The target was a bacterial solute-binding protein family 5 domain-containing protein.

Target sequence: MINSHFQAVEKTINDDPLVITFDLERIYTSQIRAYIKGKINFADGTSLALFQHVQIAENGLDITDYRYHYMNADGQMIFRYDNAPHHREIETFPHHKHLQTGLQCAIMPTVKDILREIDLIIMEALI

Starting nanobody, numbered sequentially along its chain: QVQLVETGGGLVQTGGSLRLSCKASGRTSRIFGYGWFRQAPGKERDFVAKIFRRYDETTYADSVKGRFTISRDNASNMVYLLMNNLKPEDTAVYYCAAVALPRRSRREADLYLYWGQGTQVTVSS

Predicted complex (target, then binder):
């Protein structure tokens, strides 16, 4: 269950034509808990720092913690999605999105959602 | 190397319809998106519509929403712009554009932007 989930995450990244390289590490902390962490590099020099912790639960696999930090070649944040419990005032707590302009409400994205947003940002800058 | 050739331009009356076609040839397997742009005399080139190949995501300029439709046929490497309810302000040279990926590399990647030669659309009153 955990292995097939992480395989699907890696396949989604590898299938994105704007991804040039990626380096992801799986860490199993118990029989029912693990995380995947690493960096994905895109064709325009931007990158995504990805972290996703998962846990086996009664109804399948839960994503308990995540951080998807997208940045330019100089390391400046373009956006970040995470669920750190620091912003109790927002309607989507604990899920939120950071921009250079501030904090937004956001539901938990899938990795596919993140890559779609990045692909569109890259295309918008070119066309 | 990618080449783009637009066809289907012409003269049409206000309220009429026209379908533009763009044939992509060459190394088309690396194209991830197409766009249509237009340039009226004395003006800058303006965005009209784009389609993102991977997700079939489309985006339109506000001035054409509801009237224009971008589509593609992957088997023939064709991109279309169906233009309905045409107005005199739609008169312009219409350009097809494509964004293509280089081969994957550990070095910095280059994204390539290709343009067609343009096709004239004239909408008479």
């Amino acid at each position: 269950m955990i292995n097939s989930h992480f395989q699907a995450v890696e396949k989604t990244i590898n299938d994105d034509p704007l991804v040039i390289t990626f380096d992801l590490e799986r860490i199993y902390t118990s029989q029912i808990r693990a995380y995947i962490k690493g960096k994905i590099n895109f064709a325009d020099g931007t990158s995504l720092a990805l972290f996703q912790h998962v846990q086996i639960a009664e109804n399948g696999l839960d994503i308990t913690d995540y951080r998807y930090h997208y940045m330019n070649a100089d390391g400046q944040m373009i956006f970040r999605y995470d669920n750190a419990p620091h912003h109790r005032e927002i309607e989507t707590f604990p899920h939120h999105k950071h921009l250079q302009t501030g904090l937004q409400c956001a539901i938990m994205p899938t990795v596919k959602d993140i890559l779609r947003e990045i692909d569109l940002i890259i295309m918008e800058a070119l066309i | 190397q990618v080449q783009l050739v637009e066809t289907g331009g012409g003269l049409v009356q206000t309220g009429g319809s026209l379908r533009l076609s763009c044939k992509a040839s060459g190394r088309t397997s690396r194209i991830f998106g197409y766009g249509w742009f237009r340039q009226a005399p004395g003006k800058e080139r303006d965005f009209v519509a784009k389609i993102f190949r991977r997700y079939d995501e489309t985006t339109y300029a506000d001035s054409v929403k509801g009237r224009f439709t971008i589509s593609r046929d992957n088997a023939s490497n064709m991109v279309y712009l169906l233009m309905n309810n045409l107005k005199p302000e739609d008169t312009a040279v219409y350009y097809c554009a494509a964004v293509a990926l280089p081969r994957r590399s550990r070095r910095e990647a280059d994204l390539y932007l290709y343009w067609g030669q343009g096709t004239q659309v004239t909408v008479s009153s």

All structures and effects described here were computed, and real binding may differ.

## Variant 1: positions 52 and 57

In the nanobody's CDR2, serine was put in place of Phe52 and aspartate in place of Glu57. The starting design had no reliable pose, so neither old residue had assignable contacts. Predicted affinity increased, and this variant became the running best.

Asp57 lay against Arg116 and Leu120 on a target helix, forming a salt bridge with the arginine, while Ser52 grazed target Met123. Smaller side chains may have let CDR2 settle against the helix, though neither substitution can be credited alone.

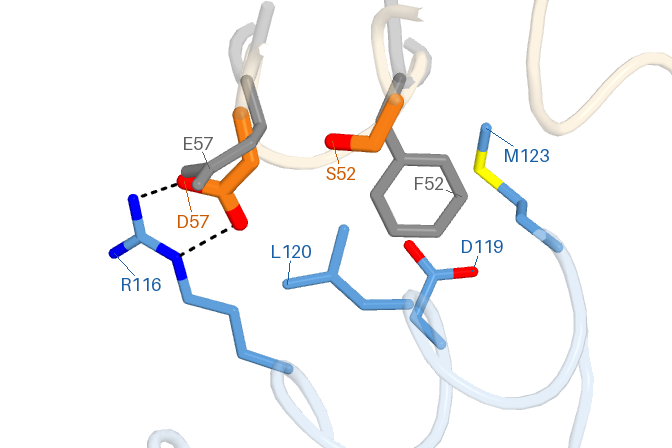
Serine in place of Phe52 and aspartate in place of Glu57, with old side chains gray, new ones orange, and target Arg116, Asp119, Leu120 and Met123 blue. Only one of the repeated predictions is pictured each time, with dashes for its possible hydrogen bonds; the text follows the consensus of the predictions, so the two can differ.

## Variant 2: position 54

Serine went in place of CDR2's Arg54, which had rested on target Asp16 and Pro17 and formed a salt bridge with Asp16. The predicted outcome was a loss of binding, so arginine stayed.

The model could no longer place the nanobody reliably. Serine probably lacked the reach to engage this acidic target loop.

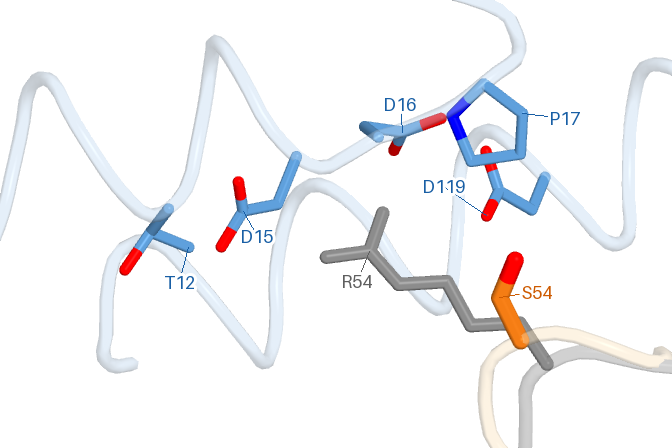
Serine in place of Arg54, with target Thr12, Asp15, Asp16, Pro17 and Asp119.

## Variant 3: positions 32 and 34

CDR1 received valine in place of Phe32 and asparagine in place of Tyr34. Phe32 had nestled against target Leu18, Ile122 and Met123; Tyr34 had no consistent partner. This variant was expected to bind about as tightly as the running best and was set aside.

Val32 touched target Pro17 and Leu18 but left the helix, and Asn34 brushed target Ile127. The nanobody's Arg54 lost its salt bridge, while its Ser52, Arg54 and Tyr55 gained hydrogen bonds, which may have offset the losses.

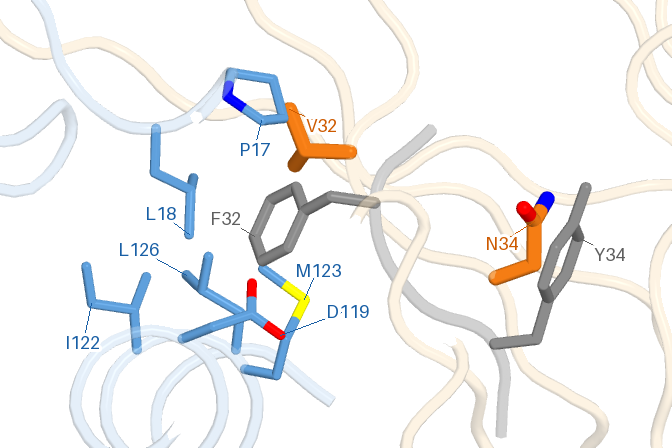
Valine in place of Phe32 and asparagine in place of Tyr34, with target Pro17, Leu18, Ile122 and Met123.

## Variant 4: positions 102 and 110

In CDR3, isoleucine went in place of Pro102 and glutamate in place of Asp110, neither of which had consistently touched the target. This variant was a keeper: predicted to bind better, it became the running best.

The new residues made no lasting contact either, although the nanobody's Arg54 gained a hydrogen bond to the backbone of target Asp15. A change in loop shape was possible, but the contacts offered little explanation.

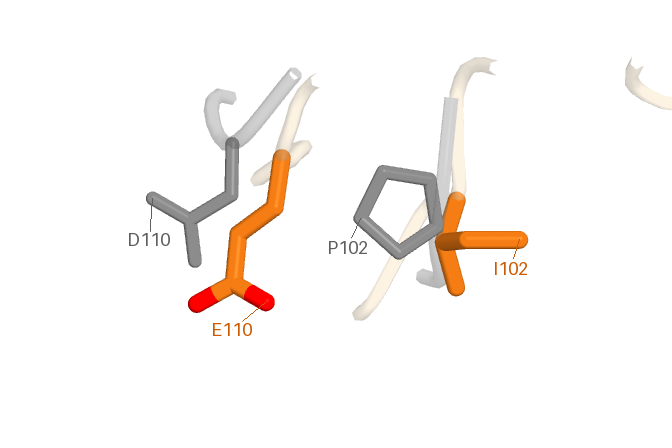
Isoleucine in place of Pro102 and glutamate in place of Asp110, with no target residue near enough to draw.

## Variant 5: positions 32 and 110

Tryptophan was put in place of Phe32, whose partners were target Leu18, Ile122 and Met123, and lysine in place of Glu110, which had none. Against the running best, the computed outcome was strongly negative for binding, and both were discarded.

Trp32 kept those partners and added target Asp119, while Lys110 remained out of contact. The nanobody's Leu111 reached target Leu18, and its Ser52 left target Met123. Either the larger ring or the charge reversal could have contributed.

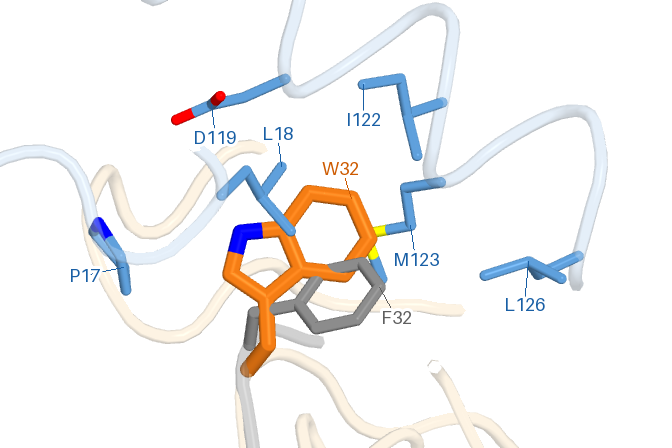
Tryptophan in place of Phe32, with target Leu18, Asp119, Ile122 and Met123.

## Variant 6: position 32

Tryptophan in place of Phe32 was next tried alone, at the same patch of target Leu18, Ile122 and Met123. Predicted affinity decreased, and phenylalanine stayed.

Trp32 additionally reached target Pro17 and Leu126, but the nanobody's Ser52 again lost target Met123. The bulkier ring may have disturbed nearby packing in this design. The larger drop in variant 5 suggested that Lys110 had done further harm there.

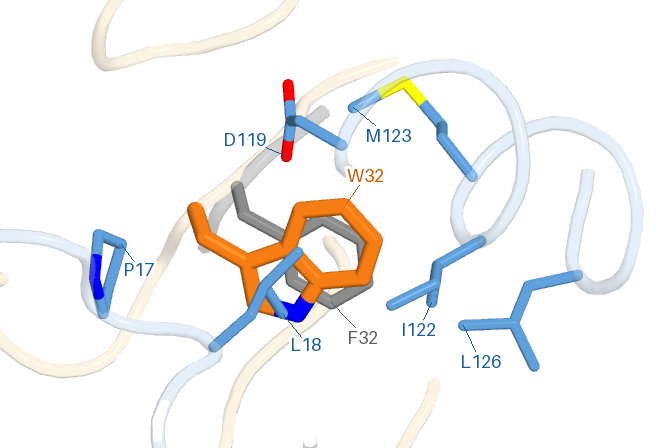
Tryptophan in place of Phe32, with target Pro17, Leu18, Ile122, Met123 and Leu126.

## Variant 7: position 32

Methionine went in place of Phe32, the ring lying against target Leu18, Ile122 and Met123. The outcome was a modelled loss of binding, and the substitution was dropped.

Met32 touched target Pro17, Leu18 and Met123 but missed Ile122. Target Met123 also lost the nanobody's Lys50 and Ser52 while gaining its Val99. A flexible chain probably fitted this hydrophobic patch less well than the flat ring.

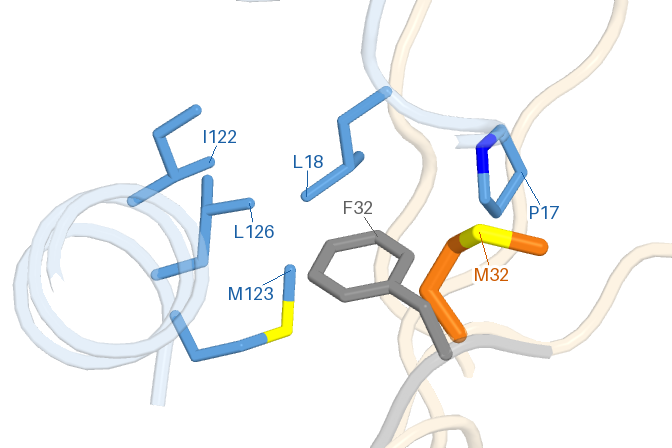
Methionine in place of Phe32, with target Pro17, Leu18, Ile122 and Met123.

## Variant 8: position 55

Asparagine was put in place of CDR2's Tyr55, which had lain along target Lys112, Arg116 and Asp119. This variant was expected to bind far more weakly than the running best, so tyrosine remained.

No dependable pose emerged. An aromatic ring can pack against the long hydrocarbon stems of lysine and arginine, and small, polar asparagine presumably could not supply that surface.

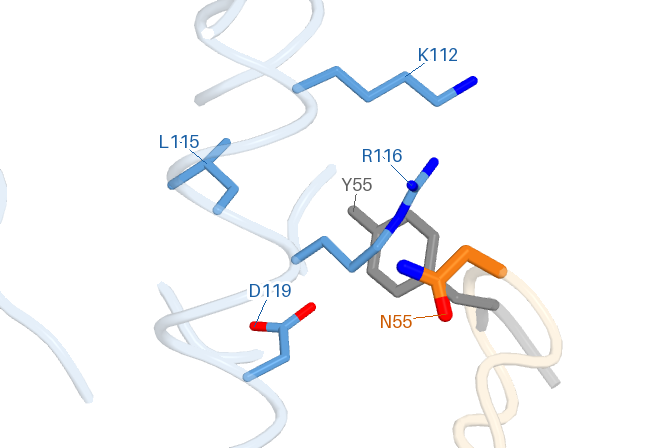
Asparagine in place of Tyr55, with target Lys112, Leu115, Arg116 and Asp119.

## Variant 9: positions 99 and 101

CDR3 received alanine in place of Val99 and valine in place of Leu101. Val99 had touched target Leu126 and Ile127, and Leu101 target Leu18, Ile20 and Ala43. The pair was predicted to bind better and was carried forward into the running best.

The smaller residues kept all those partners except Ile20. The nanobody's Ala109 gained target Ala43 and its Tyr55 gained target Leu115, while its Leu113 left target Ile127. Its Arg54 moved a hydrogen bond from the target backbone at Asp15 to that at Thr12. Together, the trimmed side chains may have allowed a closer fit.

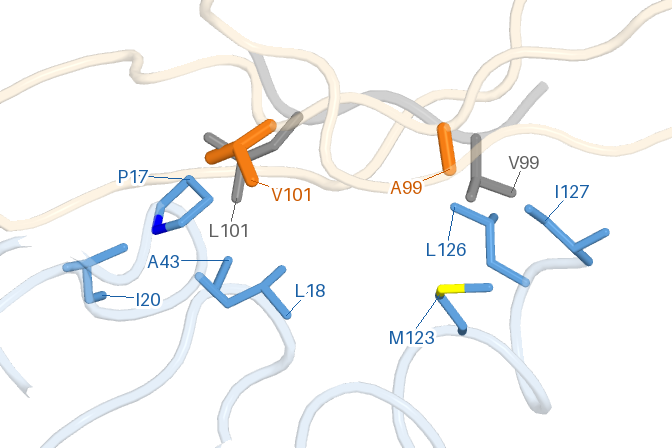
Alanine in place of Val99 and valine in place of Leu101, with target Leu18, Ile20, Ala43, Leu126 and Ile127.

## Variant 10: position 34

Arginine went in place of Tyr34, which by then just grazed target Ile127. The computed outcome was essentially flat for binding, and the running best stood.

Arg34 made the same glancing contact. The position was probably too peripheral for the added charge to matter.

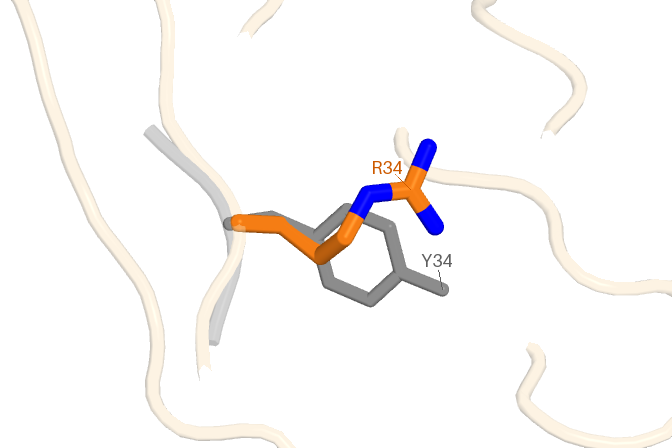
Arginine in place of Tyr34, with no target residue near enough to draw.

## Variant 11: position 56

Glycine was put in place of Asp56, a CDR2 residue with no persistent target contact. Predicted affinity increased, making this the running best.

Gly56 had no partner either, but the nanobody's Ser52 exchanged its contact with target Met123 for a hydrogen bond to target Asp119. Glycine may have eased the CDR2 turn, or removing a negative charge may have helped on this largely acidic surface.

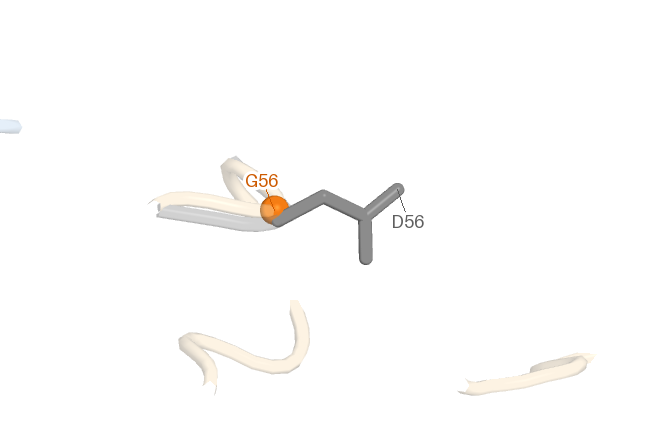
Glycine in place of Asp56, with no target residue near enough to draw.

## Variant 12: positions 57 and 109

Glutamate went in place of Asp57 and valine in place of Ala109. Asp57 had touched target Leu120 and paired with target Arg116; Ala109, in CDR3, had sat against target Ile20 and Ala43. The predicted outcome was a loss of binding, and neither was retained.

Both new residues preserved those contacts, including the salt bridge. However, the nanobody's Arg103 lost its packing and backbone hydrogen bond with Ile20 on a target strand. Extra bulk may have displaced CDR3, though the two substitutions were not separated.

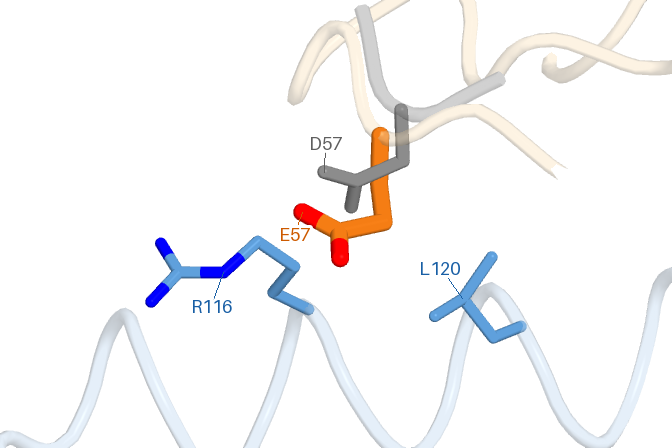
Glutamate in place of Asp57, with target Arg116 and Leu120.

## Variant 13: position 32

Tryptophan in place of Phe32 was revisited on the updated design, where phenylalanine touched target Leu18, Ile122, Met123 and Leu126. This variant was expected to bind about as tightly as the running best and was not adopted.

Trp32 gained target Pro17 and Asp119 and gave up Leu126. The nanobody's Ser52 no longer had a contact with target Met123 to lose, which might explain why the earlier penalty disappeared.

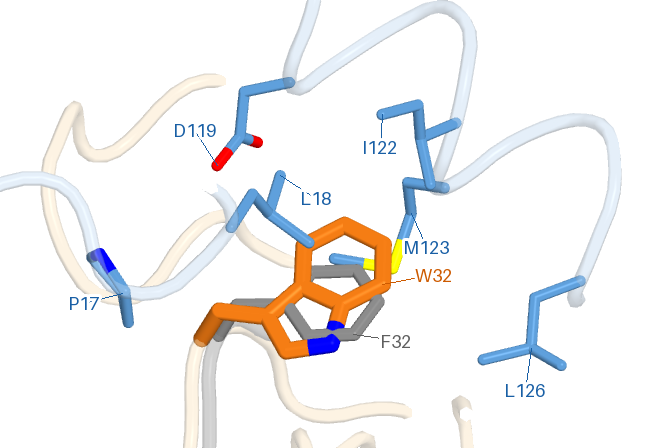
Tryptophan in place of Phe32, with target Pro17, Leu18, Asp119, Ile122 and Met123.

## Variant 14: positions 53 and 54

CDR2 received valine in place of Arg53, which had no regular partner, and histidine in place of Arg54. Arg54 had touched target Asp15, formed a salt bridge with Asp16 and hydrogen-bonded to the Thr12 backbone. The prediction was no real gain or loss, so both arginines stayed.

Val53 remained out of contact, and His54 rested on target Asp15 and Pro17 without either polar bond. The nanobody's Tyr55 picked up target Asp16, and its Val101 left target Leu18. The salt bridge thus appeared dispensable, perhaps because histidine, unlike serine, still covered the loop.

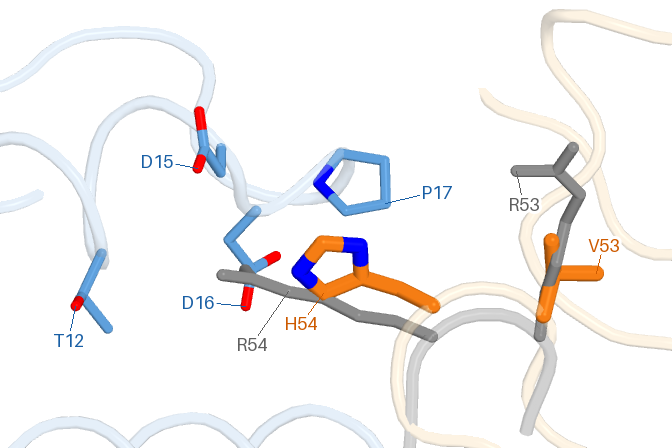
Valine in place of Arg53 and histidine in place of Arg54, with target Thr12, Asp15, Asp16 and Pro17.

## Variant 15: positions 34 and 57

Valine went in place of Tyr34, which had skimmed target Ile127, and glycine in place of Asp57, the partner of target Arg116 and Leu120. The computed outcome was strongly negative for binding, and the pair was rejected.

Val34 had no lasting contact, and Gly57 only brushed target Leu120. Besides the bridge to target Arg116, the nanobody lost those from its Lys50 to target Glu124 and its Arg54 to target Asp16, though both residues gained backbone hydrogen bonds. Its Phe32 shifted from target Ile122 to Pro17. Since position 34 had tolerated other changes, losing Asp57 was the likelier cause, but this was not isolated.

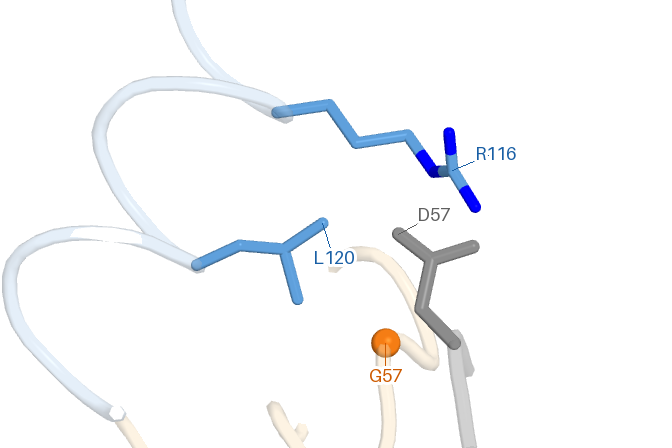
Glycine in place of Asp57, with target Arg116 and Leu120.

## Variant 16: positions 55 and 106

Tryptophan was put in place of both Tyr55 and CDR3's Arg106. Tyr55 had covered target Lys112, Leu115, Arg116 and Asp119, while Arg106 had lightly touched target Ile20 and Thr21. Predicted affinity was roughly maintained, and the running best was unchanged.

Trp55 kept tyrosine's partners and hydrogen-bonded to target Asp119, and Trp106 rested on target Thr21. The nanobody's Ser52 traded its bond to Asp119 for contact with target Met123, and its Asp57 lost packing against target Arg116. These exchanges may have cancelled out, with either aromatic ring serving at position 55.

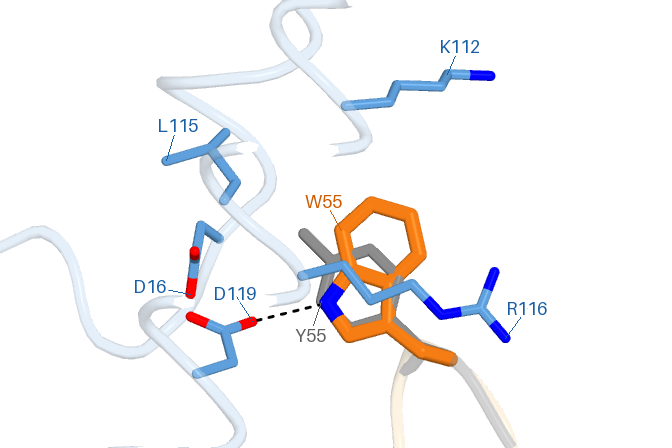
Tryptophan in place of Tyr55, with target Lys112, Leu115, Arg116 and Asp119.

## The resulting design

The best design overall was variant 11, carrying Ser52, Gly56, Asp57, Ala99, Val101, Ile102 and Glu110. It had a confidently modelled interface and was predicted to bind far better than the start.

Final sequence: QVQLVETGGGLVQTGGSLRLSCKASGRTSRIFGYGWFRQAPGKERDFVAKISRRYGDTTYADSVKGRFTISRDNASNMVYLLMNNLKPEDTAVYYCAAAAVIRRSRREAELYLYWGQGTQVTVSS

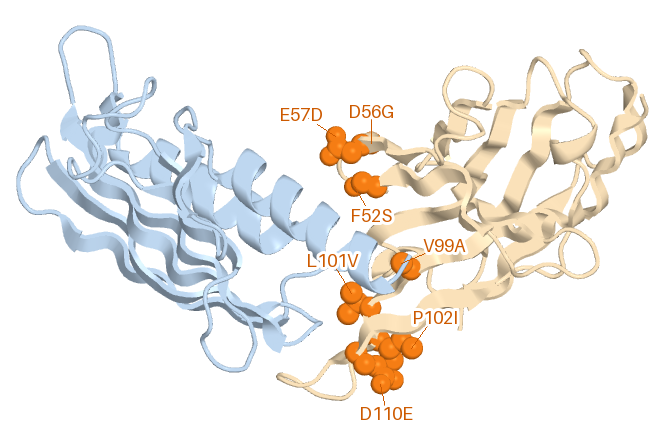
The whole final complex, with the target pale blue, the nanobody pale orange and side chains that differ from the start as orange spheres.

## What the predictions favored

Along the target helix, the predictions favored an aromatic residue at nanobody position 55, over target Lys112, Leu115, Arg116 and Asp119, and aspartate at 57, facing target Arg116. The nanobody's small Ser52 bonded to target Asp119, and its Lys50 paired with target Glu124. Position 54 seemed to need a sizeable polar side chain, arginine or histidine, beside target Asp15.

On the hydrophobic patch of target Leu18, Ile122, Met123 and Leu126, no residue tried at nanobody position 32 surpassed phenylalanine. CDR3 fared best with compact Ala99, Val101 and Ala109 against target Leu18, Ile20, Ala43, Leu126 and Ile127, supported by its Arg103 at the target Ile20 backbone and its Leu111 near target Ala43. Away from direct contact, Gly56 and the pairing of Ile102 with Glu110 were also favored.

The predictions argued against serine at nanobody position 54, asparagine at 55, methionine at 32 and, less directly, glycine at 57 and lysine at 110. Larger side chains that merely touched more of the target brought no predicted gain.